The target was a ParB/Sulfiredoxin domain-containing protein from Pseudomonadota.

Target sequence: MSKYAPVNIETDVDGLGSFREENQVWKVTSLIYHVKDQELEVFELPLCGINLATTVWESGDLKIKDFAKHWKRANDADLSYPVILDDDGFIMDGWHRVAKALFLGLSTIKAVRFDKTPACDYIKSD

Starting minibinder sequence: GKPLTEEELEAYFRKALDLAKNATLEEGMAYLRSREPEMGEEDYEMIFMYFLLSYIFGRYFFRN

Nothing here was measured: the structures were computed, and each statement about binding is a prediction based on the modeled interface.

The first mutant, L17Y+M49V+F57V, scored far below the starting design, which remained the baseline. It could not be placed reliably on the target, so only the old contacts offered clues. L17, in the binder's first helix, had packed against target D61. In the third helix, M49 had reached target W71, A99 and F103, and F57 had lain against target I9, H70, W95 and H96. Valine is shorter than either and favors helices less, so the mutant may have lost hydrophobic packing, although the three mutations could not be judged separately.

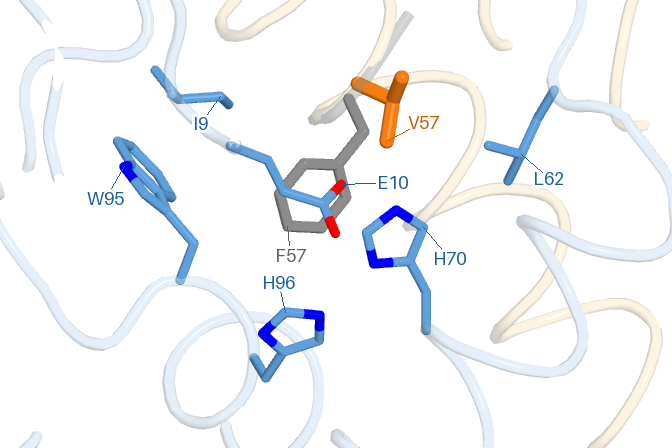
F57V, with the mutant laid onto the earlier pose, is shown near target I9, H70, W95 and H96, with the old side chain gray, the new one orange and target residues blue. Here and below, any dashes link polar atoms that lie close in one sampled model; the text counts only contacts that most of the models share.

With K21I+M46I+I56L, computed binding went down, and no dependable pose emerged. Binder K21 had packed on target W57 and formed a salt bridge with D61, which isoleucine cannot make. Binder M46 had touched target F67 and W71, and binder I56 had touched W95 and A99. Both stayed hydrophobic but changed shape, so either lost charge or poorer fit could have been responsible.

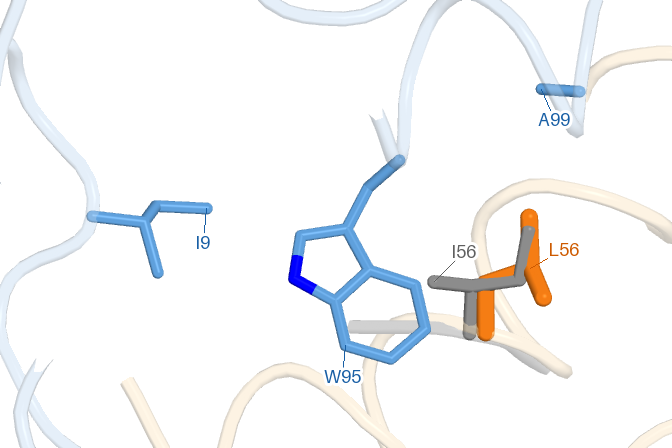
I56L is shown with target I9, W95 and A99.

G40S+E45K+F61Q sent computed binding sharply up and became the baseline. Binder loop position 40 had no persistent target contact before or after. K45, in the third helix, kept the glutamate's packing on target F103 and added a hydrogen bond to N75, plausibly through its longer reach. Binder F61 had packed on target I9, L52 and F90 and made a backbone hydrogen bond with V7, whereas Q61 only grazed target S59. Binder G58 gained a backbone hydrogen bond with target E58, while binder L53 lost target W71 and binder F62 lost target Y4. The new polar contacts may have outweighed the lost packing, but the credit belonged to the set as a whole.

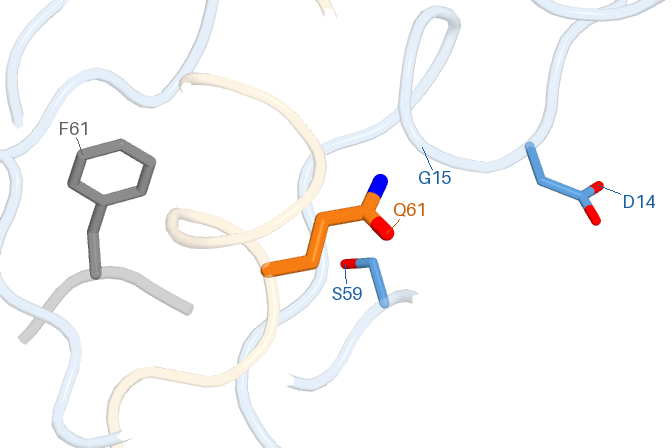
F61Q, with the old binder laid onto the new pose, is shown near target D14, G15 and S59.

S54D alone was expected to hurt binding severely, and it left the pose uncertain. The serine, in the binder's third helix, had been in light contact with target W57 and L62. Aspartate probably introduced a charge that was hard to solvate beside these hydrophobic residues, and one that nearby target D61 might have repelled.

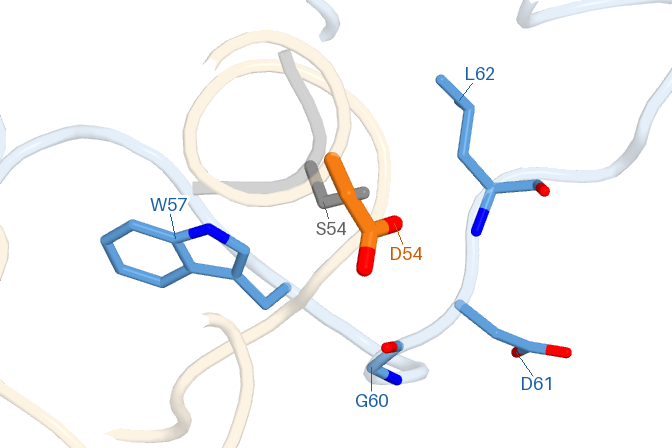
S54D is shown among target W57, G60, D61 and L62.

Computed binding also fell steeply for L52G+R59Q, which had no reliable pose. Binder L52 had covered target A99, L102 and F103, and binder R59 had packed on target T54 and W57. Glycine removes the side chain and tends to destabilize a helix, making it a plausible cause, though the shorter, uncharged glutamine may have contributed.

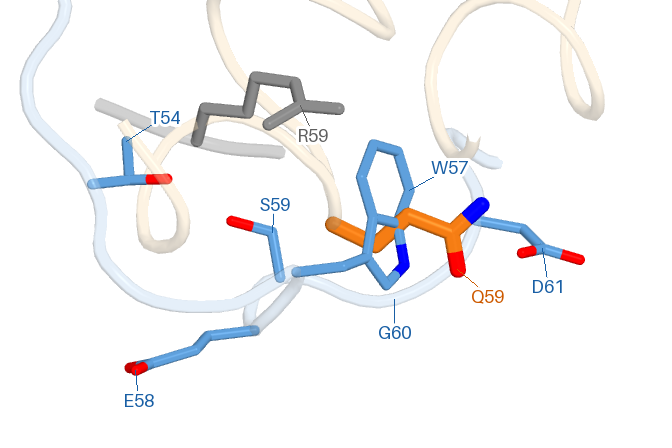
R59Q, with the mutant laid onto the earlier pose, is shown near target T54, W57 and E58.

M46L+F57H scored above the baseline and replaced it, with a shift in pose. Binder L46 kept target F67 but, in this model, lost the methionine's contact with W71. H57 retained a backbone hydrogen bond to target S59 and packed on S59 and L62, leaving the H70, W95 and H96 site that phenylalanine had occupied. Binder F62, from the terminal loop, moved onto those same target residues. The smaller, more polar histidine seemed to suit the target loop while another ring took over the aromatic site, although this mutant could not separate its effect from that of M46L.

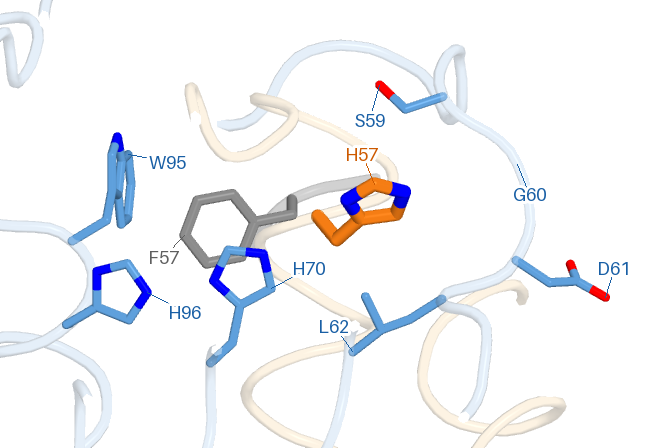
F57H is shown with target S59, L62, H70, W95 and H96.

A20K+K21R+Y55W was predicted to hurt binding badly and could not be positioned with confidence. All three binder positions had bordered target W57: A20 and K21 packed on it from the first helix, and Y55 brushed it from the third. Arginine could in principle have preserved the salt bridge to target D61, but every replacement was larger, which suggested crowding around the tryptophan.

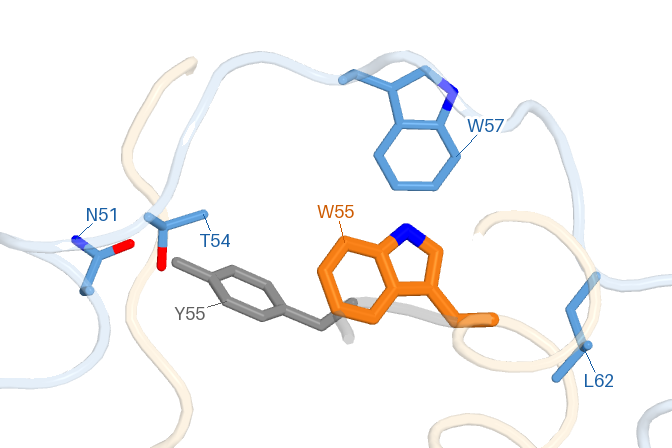
Y55W, with the mutant laid onto the earlier pose, is shown near target N51, T54, W57 and L62.

For M49K+Y50H+R59Q, computed binding dropped a long way and the placement was unreliable. Binder M49 had sat against target W71, A99 and F103, an unfavorable setting for a charge. Binder Y50 had packed on target F67 and hydrogen-bonded to the backbone of L62, a distance histidine might not span. Binder R59 had packed on target W57 and made a backbone hydrogen bond to T55. Added polarity on the hydrophobic face was a likely, but unisolated, cause.

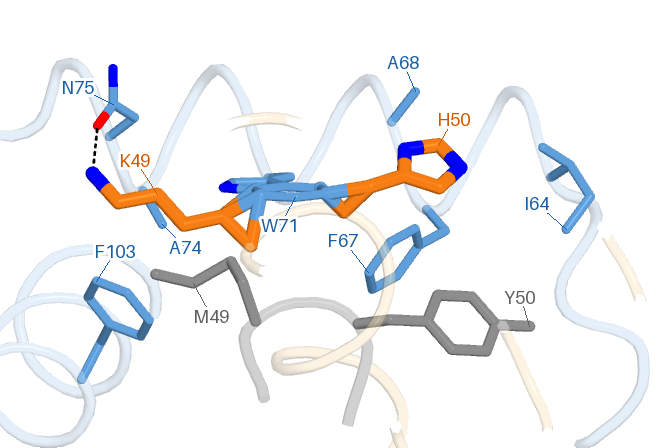
M49K and Y50H are shown with target F67, W71, A74 and F103.

The K21N+F62Y+R63D mutant scored well below the baseline, without a trustworthy pose. Asparagine could not reproduce binder K21's salt bridge with target D61. Tyrosine added a hydroxyl to the ring that had packed on target H70, W95 and H96, and aspartate shortened and reversed the charge of a binder residue that had lain against target R20. Any of these could have mattered.

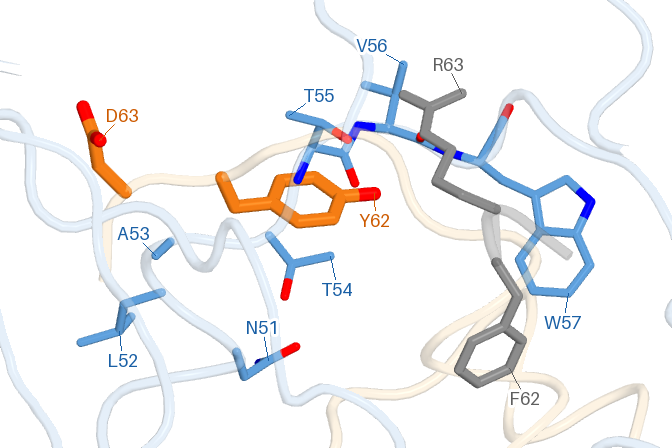
F62Y and R63D, with the mutant laid onto the earlier pose, are shown near the target segment from N51 to W57.

Y60N was expected to help binding and was carried forward. In the binder's terminal loop, the tyrosine had packed on target W95, whereas the asparagine lay against target E58. Its neighbors also adjusted: binder R59 gained a hydrogen bond to the backbone of target T55, and binder Q61 gained one to the backbone of target A53, along with packing on target L52. Binder I56, R59 and Q61 lost packing on target A99, W57 and S59, respectively. Removing the bulky ring probably let the binder's tail settle against the target loop's backbone.

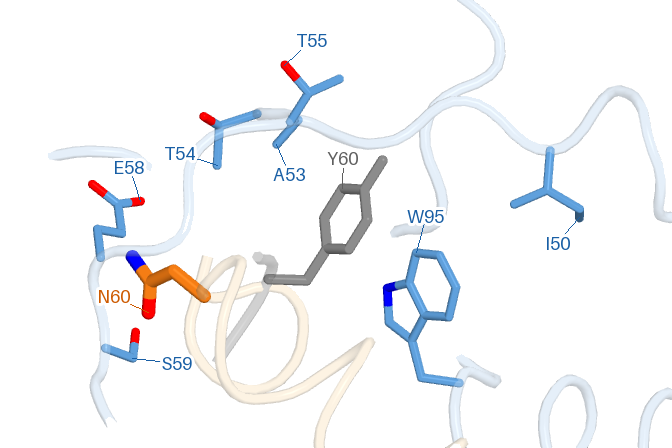
Y60N is shown with target A53, T55, E58 and W95.

Computed binding was essentially unchanged by L52I, and the baseline was kept. The isoleucine, in the binder's third helix, held target A99 and L102 but lost F103, while binder L25 gained packing on L102. This position appeared to tolerate a different hydrophobic shape of the same size.

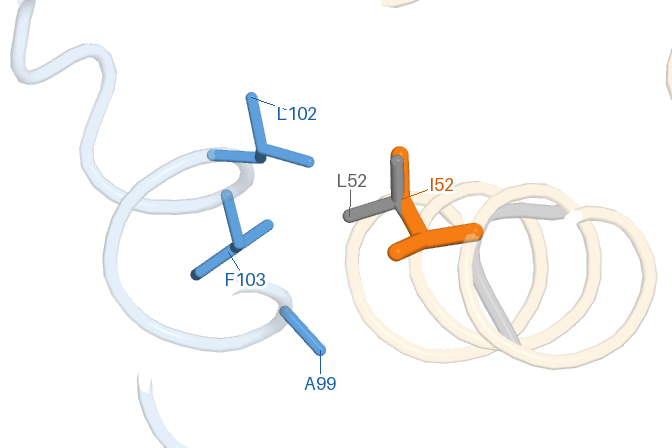
L52I is shown against target A99, L102 and F103.

The same exchange one residue along, L53I, scored far below the baseline. Isoleucine still touched target F67, H70 and W71, so the local contacts did not explain the drop. Elsewhere, binder L25 gained target L102, but binder L17 lost target W57 and D61, and binder A20 lost W57. Branching close to the backbone may have changed how the binder was seated, loosening its first helix from the target loop.

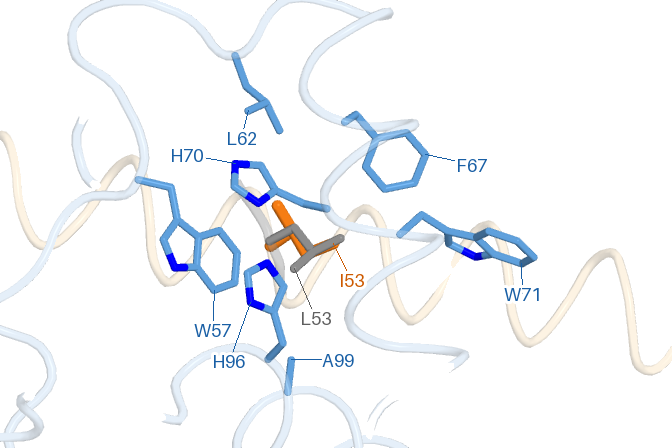
L53I is shown with target W57, F67, H70 and W71.

L17I scored about level with the baseline and was not adopted. Leucine had packed on target W57 and D61, isoleucine retained only D61, and binder K21 lost its salt bridge to that aspartate. Neither lost contact therefore seemed essential, which cautioned against blaming earlier K21 mutants on the salt bridge alone.

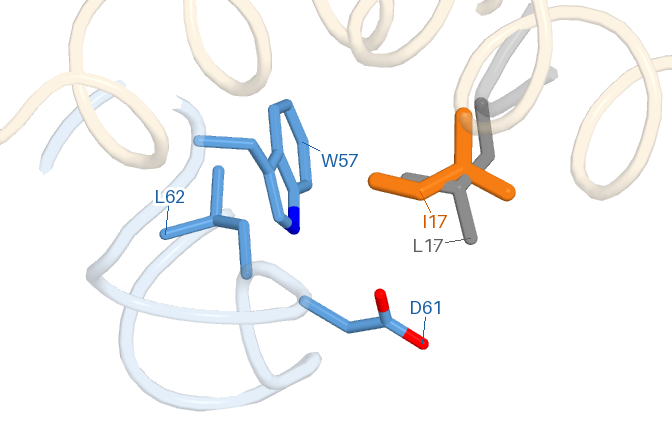
L17I is shown beside target W57, D61 and L62.

Restoring phenylalanine with H57F drove computed binding sharply down and shifted the pose. Histidine had packed on target S59 and L62, with a backbone hydrogen bond to S59, but phenylalanine returned to target H70, W95 and H96. Binder I56 and R59 regained target A99 and W57, and binder R63 formed a salt bridge with target D86. In exchange, binder A20, R59 and Q61 lost packing on target W57, T55 and L52, respectively. This single mutation showed that histidine mattered in this baseline, perhaps because phenylalanine competed for the site used by binder F62 and disturbed the fit along the target loop.

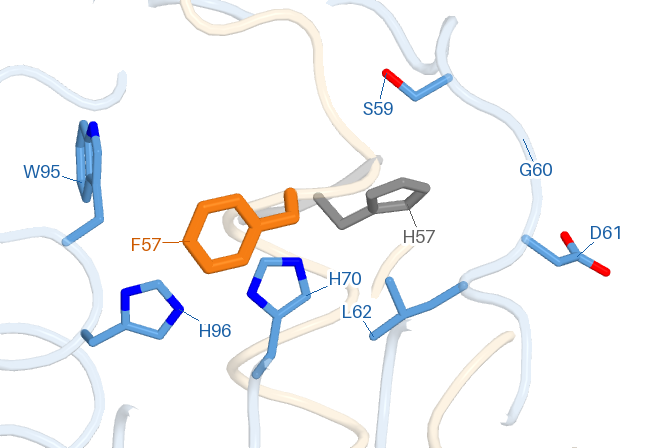
H57F is shown with target S59, L62, H70, W95 and H96.

A20R+I56L was expected to hurt considerably, and its pose was unresolved. Binder A20 had packed on target W57, where a long arginine might not fit, and binder I56 had packed on target W95. Both A20K and I56L had already appeared in lower-scoring mutants, but neither position had been changed alone, so both remained suspects.

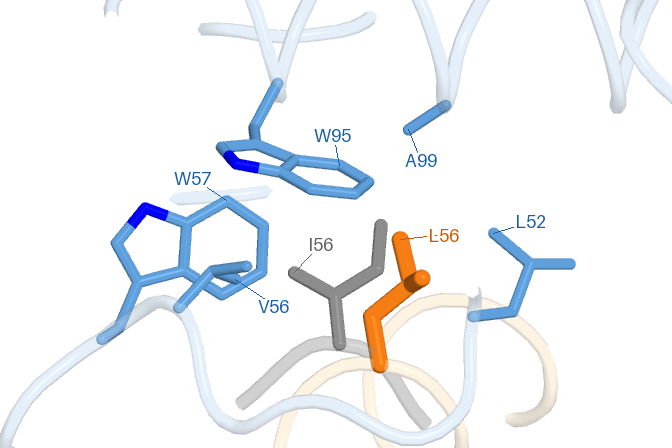
I56L is shown near target L52, W57, W95 and A99.

Computed binding went down markedly with L25E+L52I. Binder I52 contacted target A99, L102 and F103, as leucine had, and E25, in the second helix, packed on the L102 that L25 had only skimmed. Binder I56 gained target A99. However, binder R33 lost its hydrogen bond to the backbone of target L102, binder Y44 lost target F103, and binder K45 lost its hydrogen bond to target N75. Because L52I alone had been neutral, L25E was implicated, by itself or in combination. A carboxylate beside this hydrophobic patch may have unsettled the surrounding contacts.

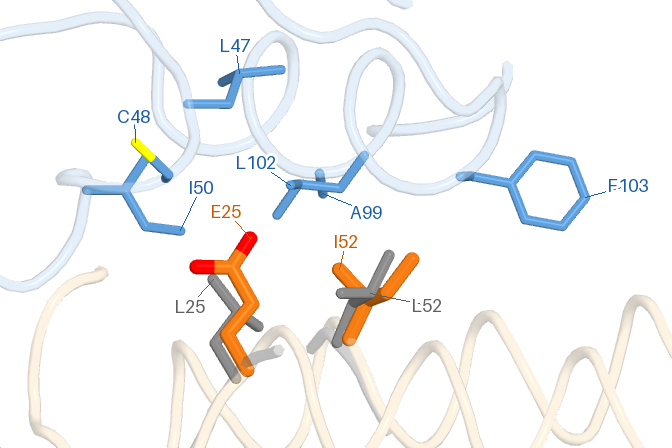
L52I and L25E are shown with target A99, L102 and F103.

G58K+F62S+R63K fell far below the baseline in predicted binding and gave no credible placement. Binder G58, at the end of the third helix, had made backbone hydrogen bonds with target E58 and S59, a close approach that a lysine might obstruct. Serine removed the binder ring that had packed on target H70, W95 and H96. Binder R63 had only brushed target R20, making its conservative replacement the least likely cause, though none was isolated.

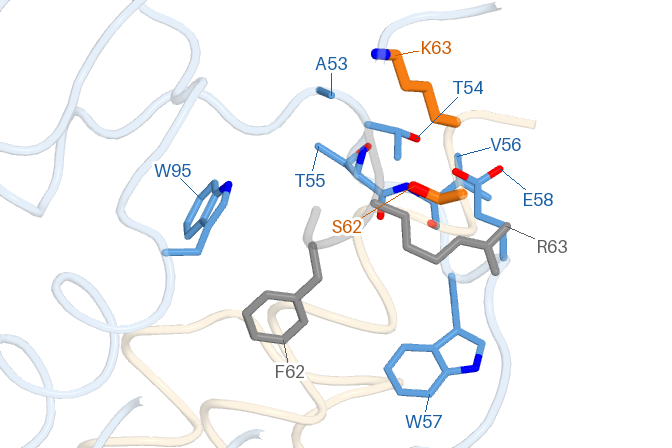
R63K and F62S, with the mutant laid onto the earlier pose, are shown near target T54, W57, E58 and W95.

L46A left computed binding much as it was, so leucine stayed. In the current baseline, binder L46 had packed on target F67 and W71. Alanine kept only W71, and binder Y55 lost its contact with target L52. A large side chain seemed dispensable here, possibly because binder Y50 and L53 also covered F67.

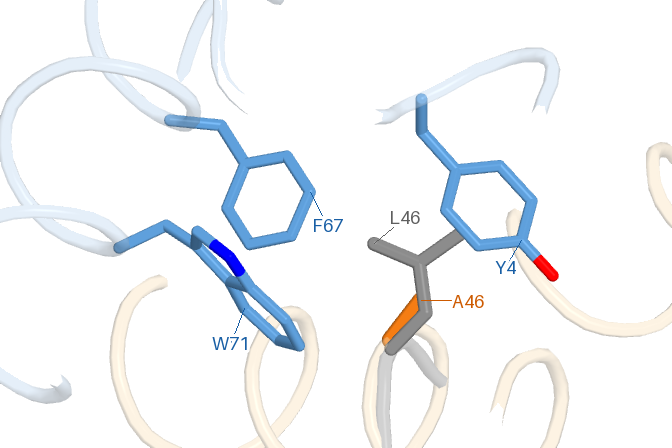
L46A is shown with target Y4, F67 and W71.

K21L+L25M was predicted to hurt binding greatly and yielded no firm pose. Leucine removed the binder charge that had paired with target D61 beside W57, while methionine replaced a leucine in only slight contact with target L102. Every mutant altering K21 had scored lower, but each carried other mutations, so the case for lysine was only suggestive.

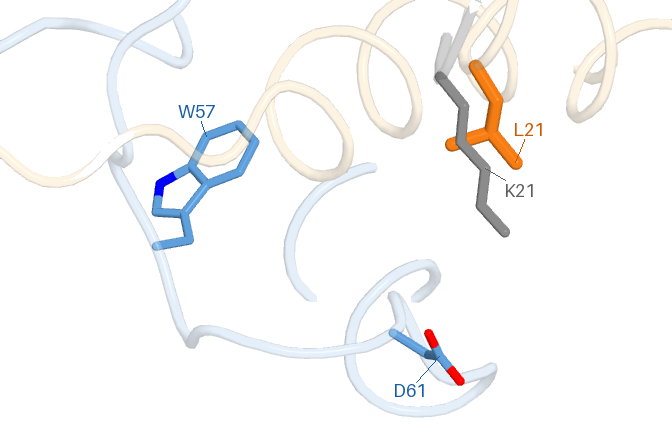
K21L is shown beside target W57 and D61.

The best design overall was the baseline established by Y60N, carrying G40S+E45K+M46L+F57H+Y60N+F61Q. Its computed binding stood far above that of the starting design, and its interface was predicted with confidence.

Final sequence: GKPLTEEELEAYFRKALDLAKNATLEEGMAYLRSREPEMSEEDYKLIFMYFLLSYIHGRNQFRN

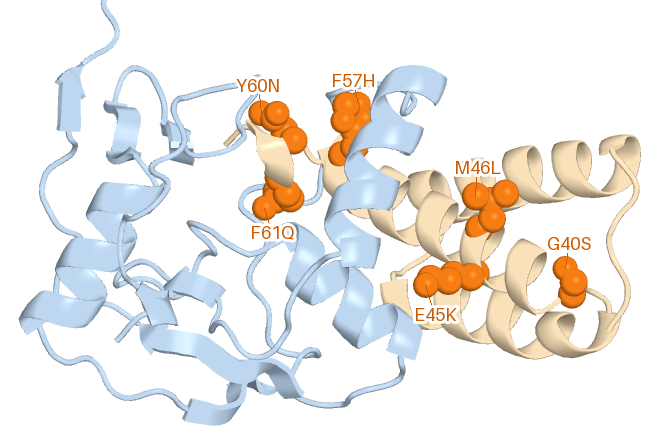
The whole final complex is shown with the target pale blue, the binder pale orange and the side chains that differ from the start as orange spheres.

The predictions favored a binder whose third helix laid hydrophobic side chains across target F67, H70, W71, A99, L102 and F103. Binder M49, Y50, L52 and L53 formed the center of this face, with Y44, F48 and I56 around it. Position 53 favored leucine over isoleucine, whereas position 52 accepted either and position 46 tolerated alanine. At the rim, binder K45 and R33 supplied hydrogen bonds to target N75 and the backbone of L102, and binder L17, A20 and K21 met target W57, with K21 also pairing with D61.

Along the target loop from L52 to L62, the predictions favored polar residues and backbone hydrogen bonds. Histidine at binder position 57 and asparagine at 60 had the clearest support, in an arrangement where binder G58, R59 and Q61 bonded to the target backbone and binder F62 supplied the ring against target H70, W95 and H96. They disfavored phenylalanine at 57 and tyrosine at 60 in this arrangement, aspartate at 54 and probably glutamate at 25. Less certainly, since the evidence came from combined mutations, they argued against adding bulk around target W57, replacing binder K21, or putting small or charged residues at the center of the hydrophobic face.